# Editing a minibinder against a Carnobacteriaceae post-transcriptional regulator

The target is a post-transcriptional regulator from Carnobacteriaceae, or possibly one domain of it.

Target sequence: MANDSTPLFEKLEPWLNLKIQEFHTLGYQQITKEDLWHYLIYFSWKKAIPKHYYQQIRQVMTLTPNDYLDFASVEALISPASSLDDMDLKSLF

Starting binder, 65 residues: QDEDEAEEEREFLAKAMKLLKAKESGDPDEFRRLLRKFRDSADRFSDSIQKLVYLLLDAVESDAQ

Modelled complex:
């Protein structure tokens, strides 16, 4: 999945760089560029990636911290199986 | 100065969104007018924003309708 998206990541990286500076200025310094990329690929573009580069740019430019944080908080609640499947962390019980 | 950089970013974003909306609406005269203005203003932005200006121009001009 991520490897198939690497050329797209590189194409959008300058826009992600701008957006992450905006997030950090607003106080969200723990959010990384890779976090935003994960949000785009696995949530915003889950069903379809916009066909045209300018459409992809627009979606990056409109992304807000609330959009990301809502996704991150729901993902943590909905995917405890992924956390449980990460046996090295908690299976040491 | 951090406020000036944030204002420059907001100005860039506002102009870029107008250009993108005009491209999507299919109003070719408005798109060409905004494109010319955006291109003419590119040198006024900082180096980091200028990179984004030229990427955006390439994205909207290389797209076939």
């Amino acid at each position: 999945m991520a490897n198939d998206s690497t050329p797209l990541f590189e194409k959008l990286e300058p826009w992600l760089n701008l957006k992450i500076q905006e997030f950090h200025t607003l106080g969200y310094q723990q959010i990384t560029k890779e976090d935003l990329w994960h949000y785009l690929i696995y949530f915003s573009w889950k069903k379809a990636i916009p066909k045209h580069y300018y459409q992809q740019i627009r979606q990056v430019m409109t992304l807000t911290p609330n959009d990301y944080l809502d996704f991150a908080s729901v993902e943590a609640l909905i995917s405890p199986a992924s956390s449980l499947d990460d046996m090295d962390l908690k299976s040491l019980f | 100065q951090d406020e000036d950089e944030a204002e420059e970013e907001r100005e860039f974003l506002a102009k870029a969104m107008k250009l993108l909306k005009a491209k999507e609406s299919g109003d070719p005269d408005e798109f060409r007018r905004l494109l010319r203005k955006f291109r003419d203003s590119a040198d006024r932005f900082s180096d980091s924003i200028q990179k984004l200006v030229y990427l955006l121009l390439d994205a909207v001009e290389s797209d076939a309708q």

The site is mostly helical. The target's Pro14, Trp15, Leu18, Tyr53, Tyr54, Ile57 and Met61 offer nonpolar surface, while Gln21, Glu22, His52, Gln55, Arg58 and Thr62 add polar and charged groups. The binder meets them with helices 1 and 3.

All structures and outcomes here are computed, so each verdict rests on the scoring of a predicted interface rather than on an experiment. Each candidate is made from the best design so far and compared with it.

## The middle of helix 1

Candidate 1 makes the edit L20I, at a leucine that rests against the target's Tyr54 and Arg58. It outperforms the start in silico and is carried forward. Ile20 touches only Arg58, so the contacts do not explain the gain.

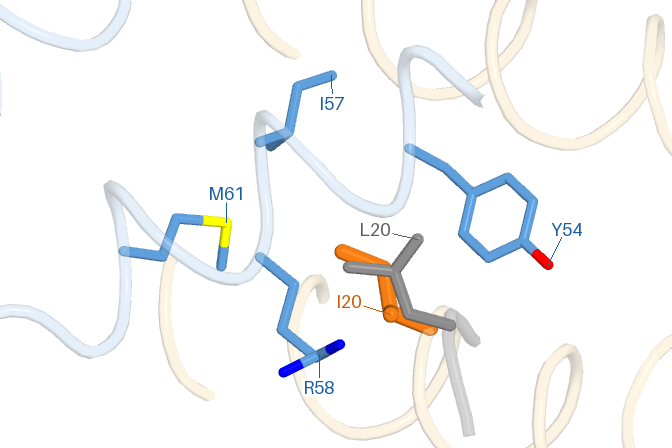
L20I, with the old side chain gray, the new one orange, and target residues Tyr54, Ile57, Arg58 and Met61 blue. These views use one predicted model apiece and draw its polar contacts as dashes; the text follows the consensus of the predictions, so the two can differ.

Candidate 2, L13R, replaces a leucine touching the target's Leu18 and Met61. It is predicted to bind more tightly and becomes the best design so far. Arg13 keeps Met61 and forms a salt bridge with the target's Glu22. Arginine probably suits this spot because its hydrocarbon stem can pack while its tip pairs with the acid.

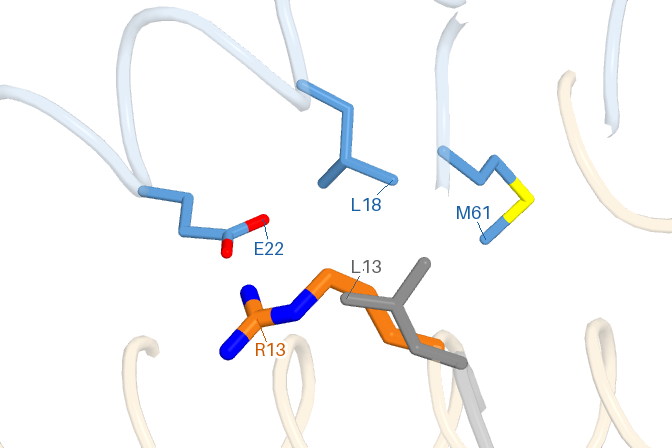
L13R beside target residues Leu18, Glu22 and Met61.

## The end of helix 3

In candidate 3, A59V enlarges an alanine lying against the target's Tyr53 and Tyr54. The result is far inferior by the score, and alanine stays. Val59 touches both rings and also the target's Ile57, but the binder's Val60 loses Tyr54. The branched side chain may wedge apart a closely fitting region.

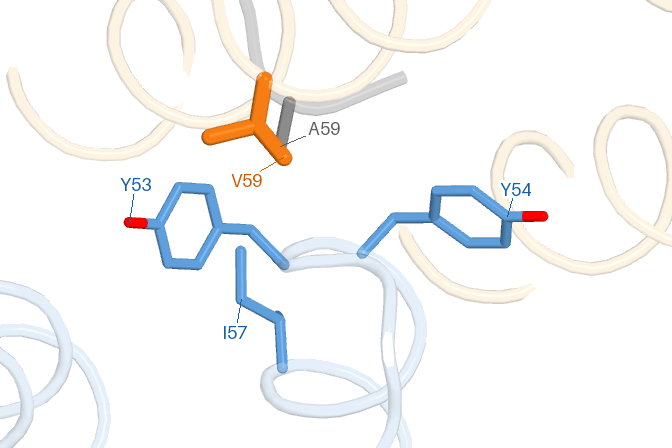
A59V with target residues Tyr53, Tyr54 and Ile57.

Candidate 4, D63E, lengthens an aspartate that now touches the target's Tyr54. The score is essentially unchanged, and the edit is not kept. Glu63 retains Tyr54 and adds packing and a hydrogen bond with the target's His52, perhaps too exposed to water to count for much.

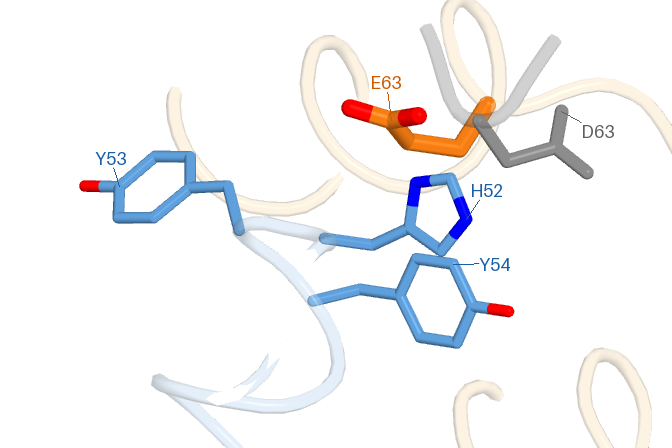
D63E near target residues His52, Tyr53 and Tyr54.

Candidate 5 changes the same aspartate beside the target's Tyr54 with D63T. It comes out about level in silico, so Asp63 remains. Thr63 touches the target's His52 and Tyr54, and its acceptance suggests that a negative charge is dispensable here.

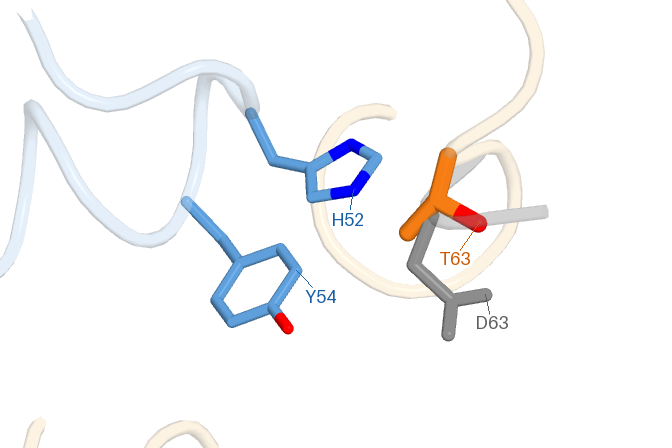
D63T near target residues His52 and Tyr54.

## Around the target's Met61 and Trp15

Candidate 6, M17Q, alters a methionine spanning the target's Arg58, Met61 and Thr62. It is predicted to bind more weakly and is dropped. Gln17 only grazes Met61 and Thr62. Although similar in length to methionine, its polar amide probably packs less well on this surface.

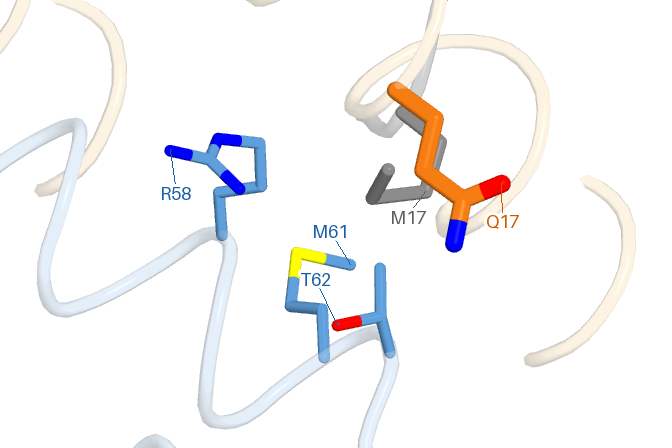
M17Q facing target residues Arg58, Met61 and Thr62.

Candidate 7 is F12Y+K51N. The binder's Phe12 sits against the target's Trp15 and Leu18, while Lys51, on binder helix 3, has no consistent partner. The pair underperforms in silico and is set aside. Tyr12 trades Trp15 for the target's Met61, and Asn51 remains uninvolved. The binder's Met17, Leu56 and Ala59 also lose contacts. The added hydroxyl may displace the ring, though neither edit is tested alone.

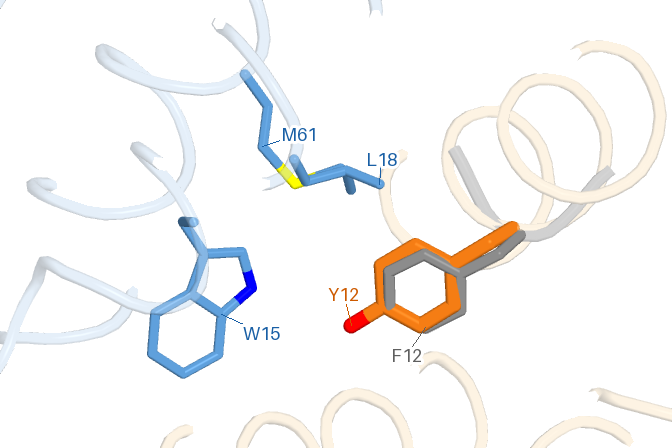
F12Y among target residues Trp15, Leu18 and Met61.

Candidate 8, F12W+R13W, replaces that phenylalanine and the arginine that engages the target's Glu22 and Met61. Predicted binding is much weaker, and neither edit is kept. Trp12 touches the target's Trp15 and Met61, and Trp13 its Leu18 and Met61. The Glu22 salt bridge disappears, and the binder's Glu24 stops packing against the target's Arg58. Both crowding and lost charge pairing could contribute.

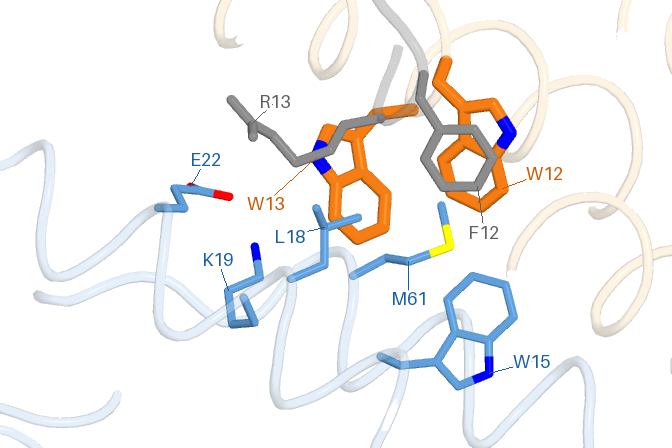
F12W+R13W with target residues Trp15, Leu18, Lys19, Glu22 and Met61.

Candidate 9 combines F12Y+L52I. Both old residues touch the target's Trp15 and Leu18, and Leu52, on binder helix 3, also reaches the target's Pro14. Inferior by the score, the pair is discarded. Ile52 keeps the same partners, while Tyr12 hydrogen-bonds to Trp15 and lies against the target's Leu18 and Met61. The binder's Glu9 loses Leu18, and its Leu56 loses Trp15. Tyrosine, shared with candidate 7, is a plausible but unproven cause.

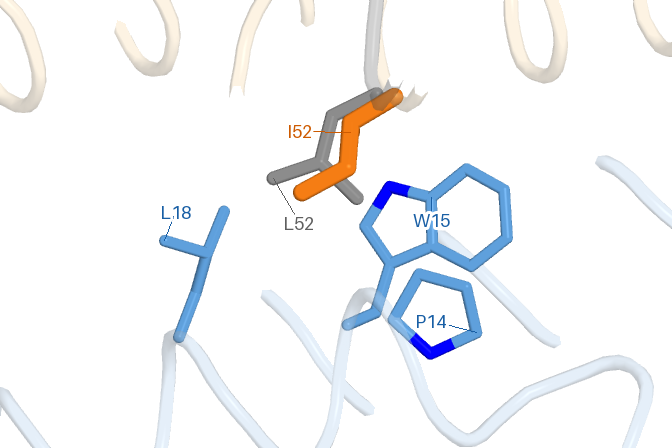
L52I against target residues Pro14, Trp15 and Leu18.

Candidate 10, R13D+L55T, reverses the charge beside the target's Glu22 and Met61 and shortens a helix 3 leucine covering the target's Pro14 and Trp15. It underperforms in silico and is not retained. The binder docks differently: Asp13 touches the target's Tyr53 and hydrogen-bonds to its Tyr54 backbone, while Thr55 just brushes Met61. Repulsion from Glu22, lost nonpolar packing or both may disfavor the original arrangement.

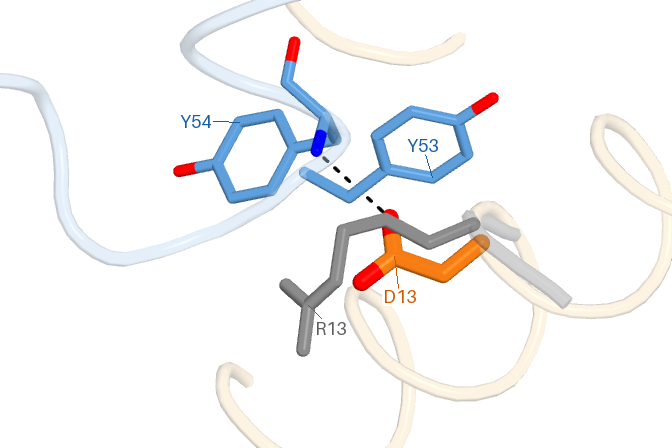
R13D near target residues Tyr53 and Tyr54, with the old binder laid onto the new pose.

## The edges of the interface

In candidate 11, V60S replaces a helix 3 valine that leans on the target's Tyr54. The design is predicted to bind more weakly, so valine stays. Ser60 makes no lasting contact, probably being too small and polar to cover the ring.

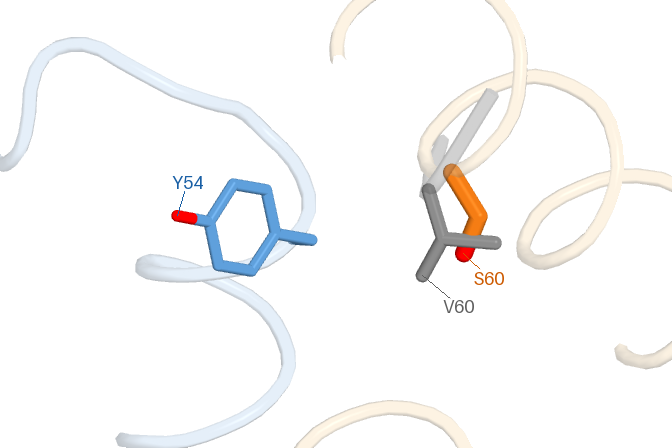
V60S beside target residue Tyr54.

Candidate 12, E9S, shortens a helix 1 glutamate touching the target's Leu18. It makes little difference to the score and is not adopted. Ser9 scarcely reaches Leu18, suggesting that this contact contributes little.

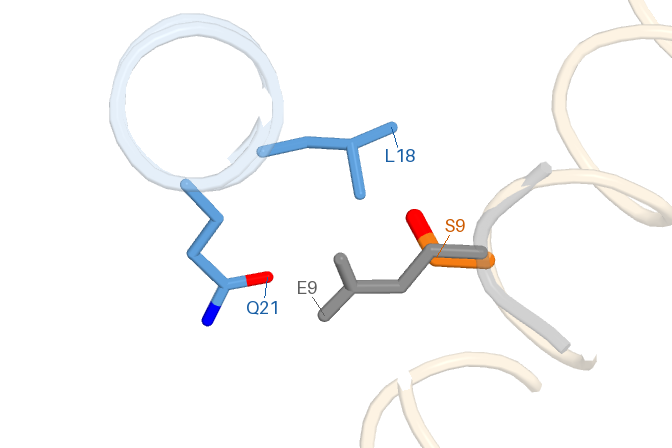
E9S near target residues Leu18 and Gln21.

## Helix 1 along the target's Tyr54 and Arg58

Candidate 13, M17Y, puts a ring in place of the methionine lying across the target's Arg58, Met61 and Thr62. It is inferior by the score and is dropped. Tyr17 retains only Thr62, perhaps because the rigid ring cannot follow the surface.

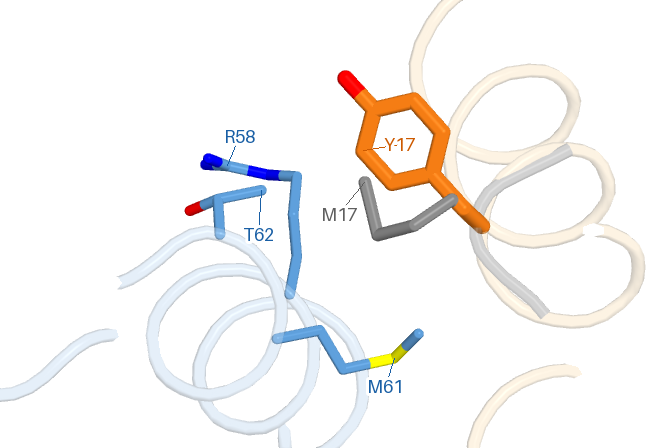
M17Y facing target residues Arg58, Met61 and Thr62.

Candidate 14, M17I+I20L, changes the same methionine and restores leucine where the binder's Ile20 touches the target's Arg58. It outperforms the best design so far in silico and takes its place. Ile17 contacts the target's Met61 and Thr62, and Leu20 spans its Tyr54, Ile57 and Arg58, although the binder's Ala16, Leu56 and Val60 lose contacts. Since isoleucine was favored at position 20 alongside Met17, either Ile17 supplies the gain or these neighbors, a helical turn apart, fit best as a pair.

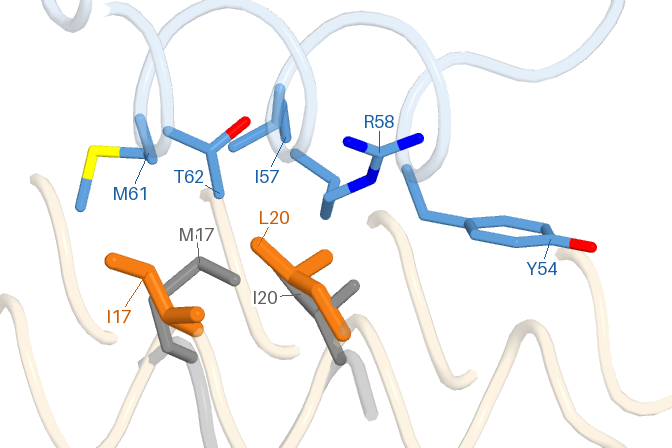
M17I+I20L with target residues Tyr54, Ile57, Arg58, Met61 and Thr62.

Candidate 15, L20D, places an acid where leucine meets the target's Tyr54, Ile57 and Arg58. Predicted binding weakens, and leucine stays. Asp20 gains a hydrogen bond to Tyr54 and a salt bridge with Arg58, and the binder's Leu56 and Val60 reach Tyr54, but its Ile17, Lys21 and Glu24 lose contacts. The polar bonds probably cannot repay the cost of burying a charge and removing leucine's packing.

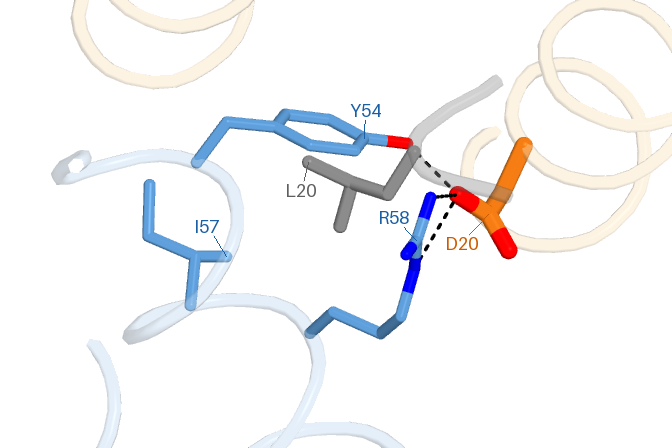
L20D among target residues Tyr54, Ile57 and Arg58.

Candidate 16, K23L, replaces a lysine lying along the target's Tyr54. It underperforms by a wide margin in silico and is rejected. Leu23 still touches Tyr54, and the binder's Phe12, Ala16 and Leu56 gain contacts, while its Lys21 loses the target's Arg58. These shifts do not readily explain so large a drop.

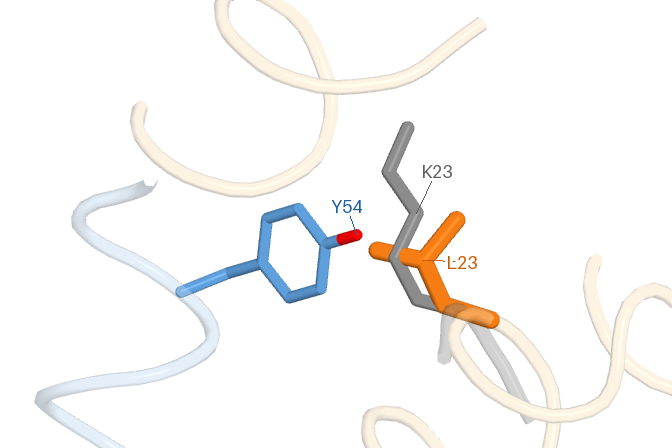
K23L beside target residue Tyr54.

## The whole interface

Candidate 14 is the overall best, far superior to the start by the score and with a confidently predicted interface. Because position 20 returns to leucine, its net edits are L13R+M17I.

Final sequence: QDEDEAEEEREFRAKAIKLLKAKESGDPDEFRRLLRKFRDSADRFSDSIQKLVYLLLDAVESDAQ

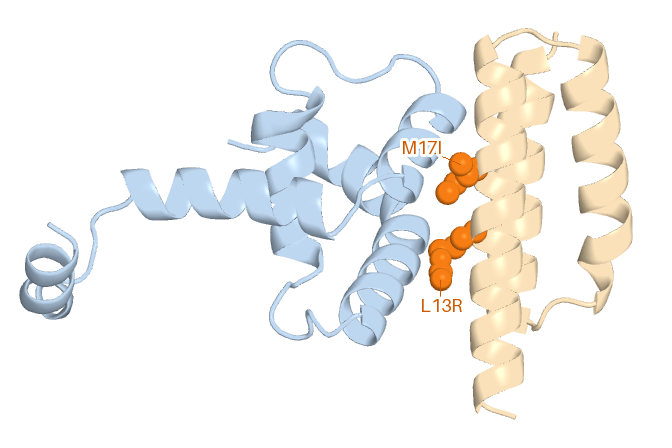
The final complex, with the target pale blue, the binder pale orange, and side chains that differ from the start as orange spheres.

The predictions favor a nonpolar binder face with charged partners at its border. The binder's Phe12, Leu52, Leu55 and Leu56 cover the patch around the target's Trp15. Its aliphatic Ile17 and Leu20 follow the target helix from Tyr54 to Thr62, and its small Ala59 fits against Tyr53 and Tyr54. At the border, the binder's Arg13 and Glu24 pair with the target's Glu22 and Arg58 respectively, and lysine is strongly preferred to leucine at binder position 23.

Binder positions 9 and 63 tolerate the polar replacements tried. The predictions disfavor valine at 59, glutamine or tyrosine at 17, aspartate at 20 and serine at 60. On the evidence of paired edits only, they also disfavor larger rings at 12 and tryptophan or aspartate at 13. Overall, they favor a new polar bond when the nonpolar packing around it largely survives.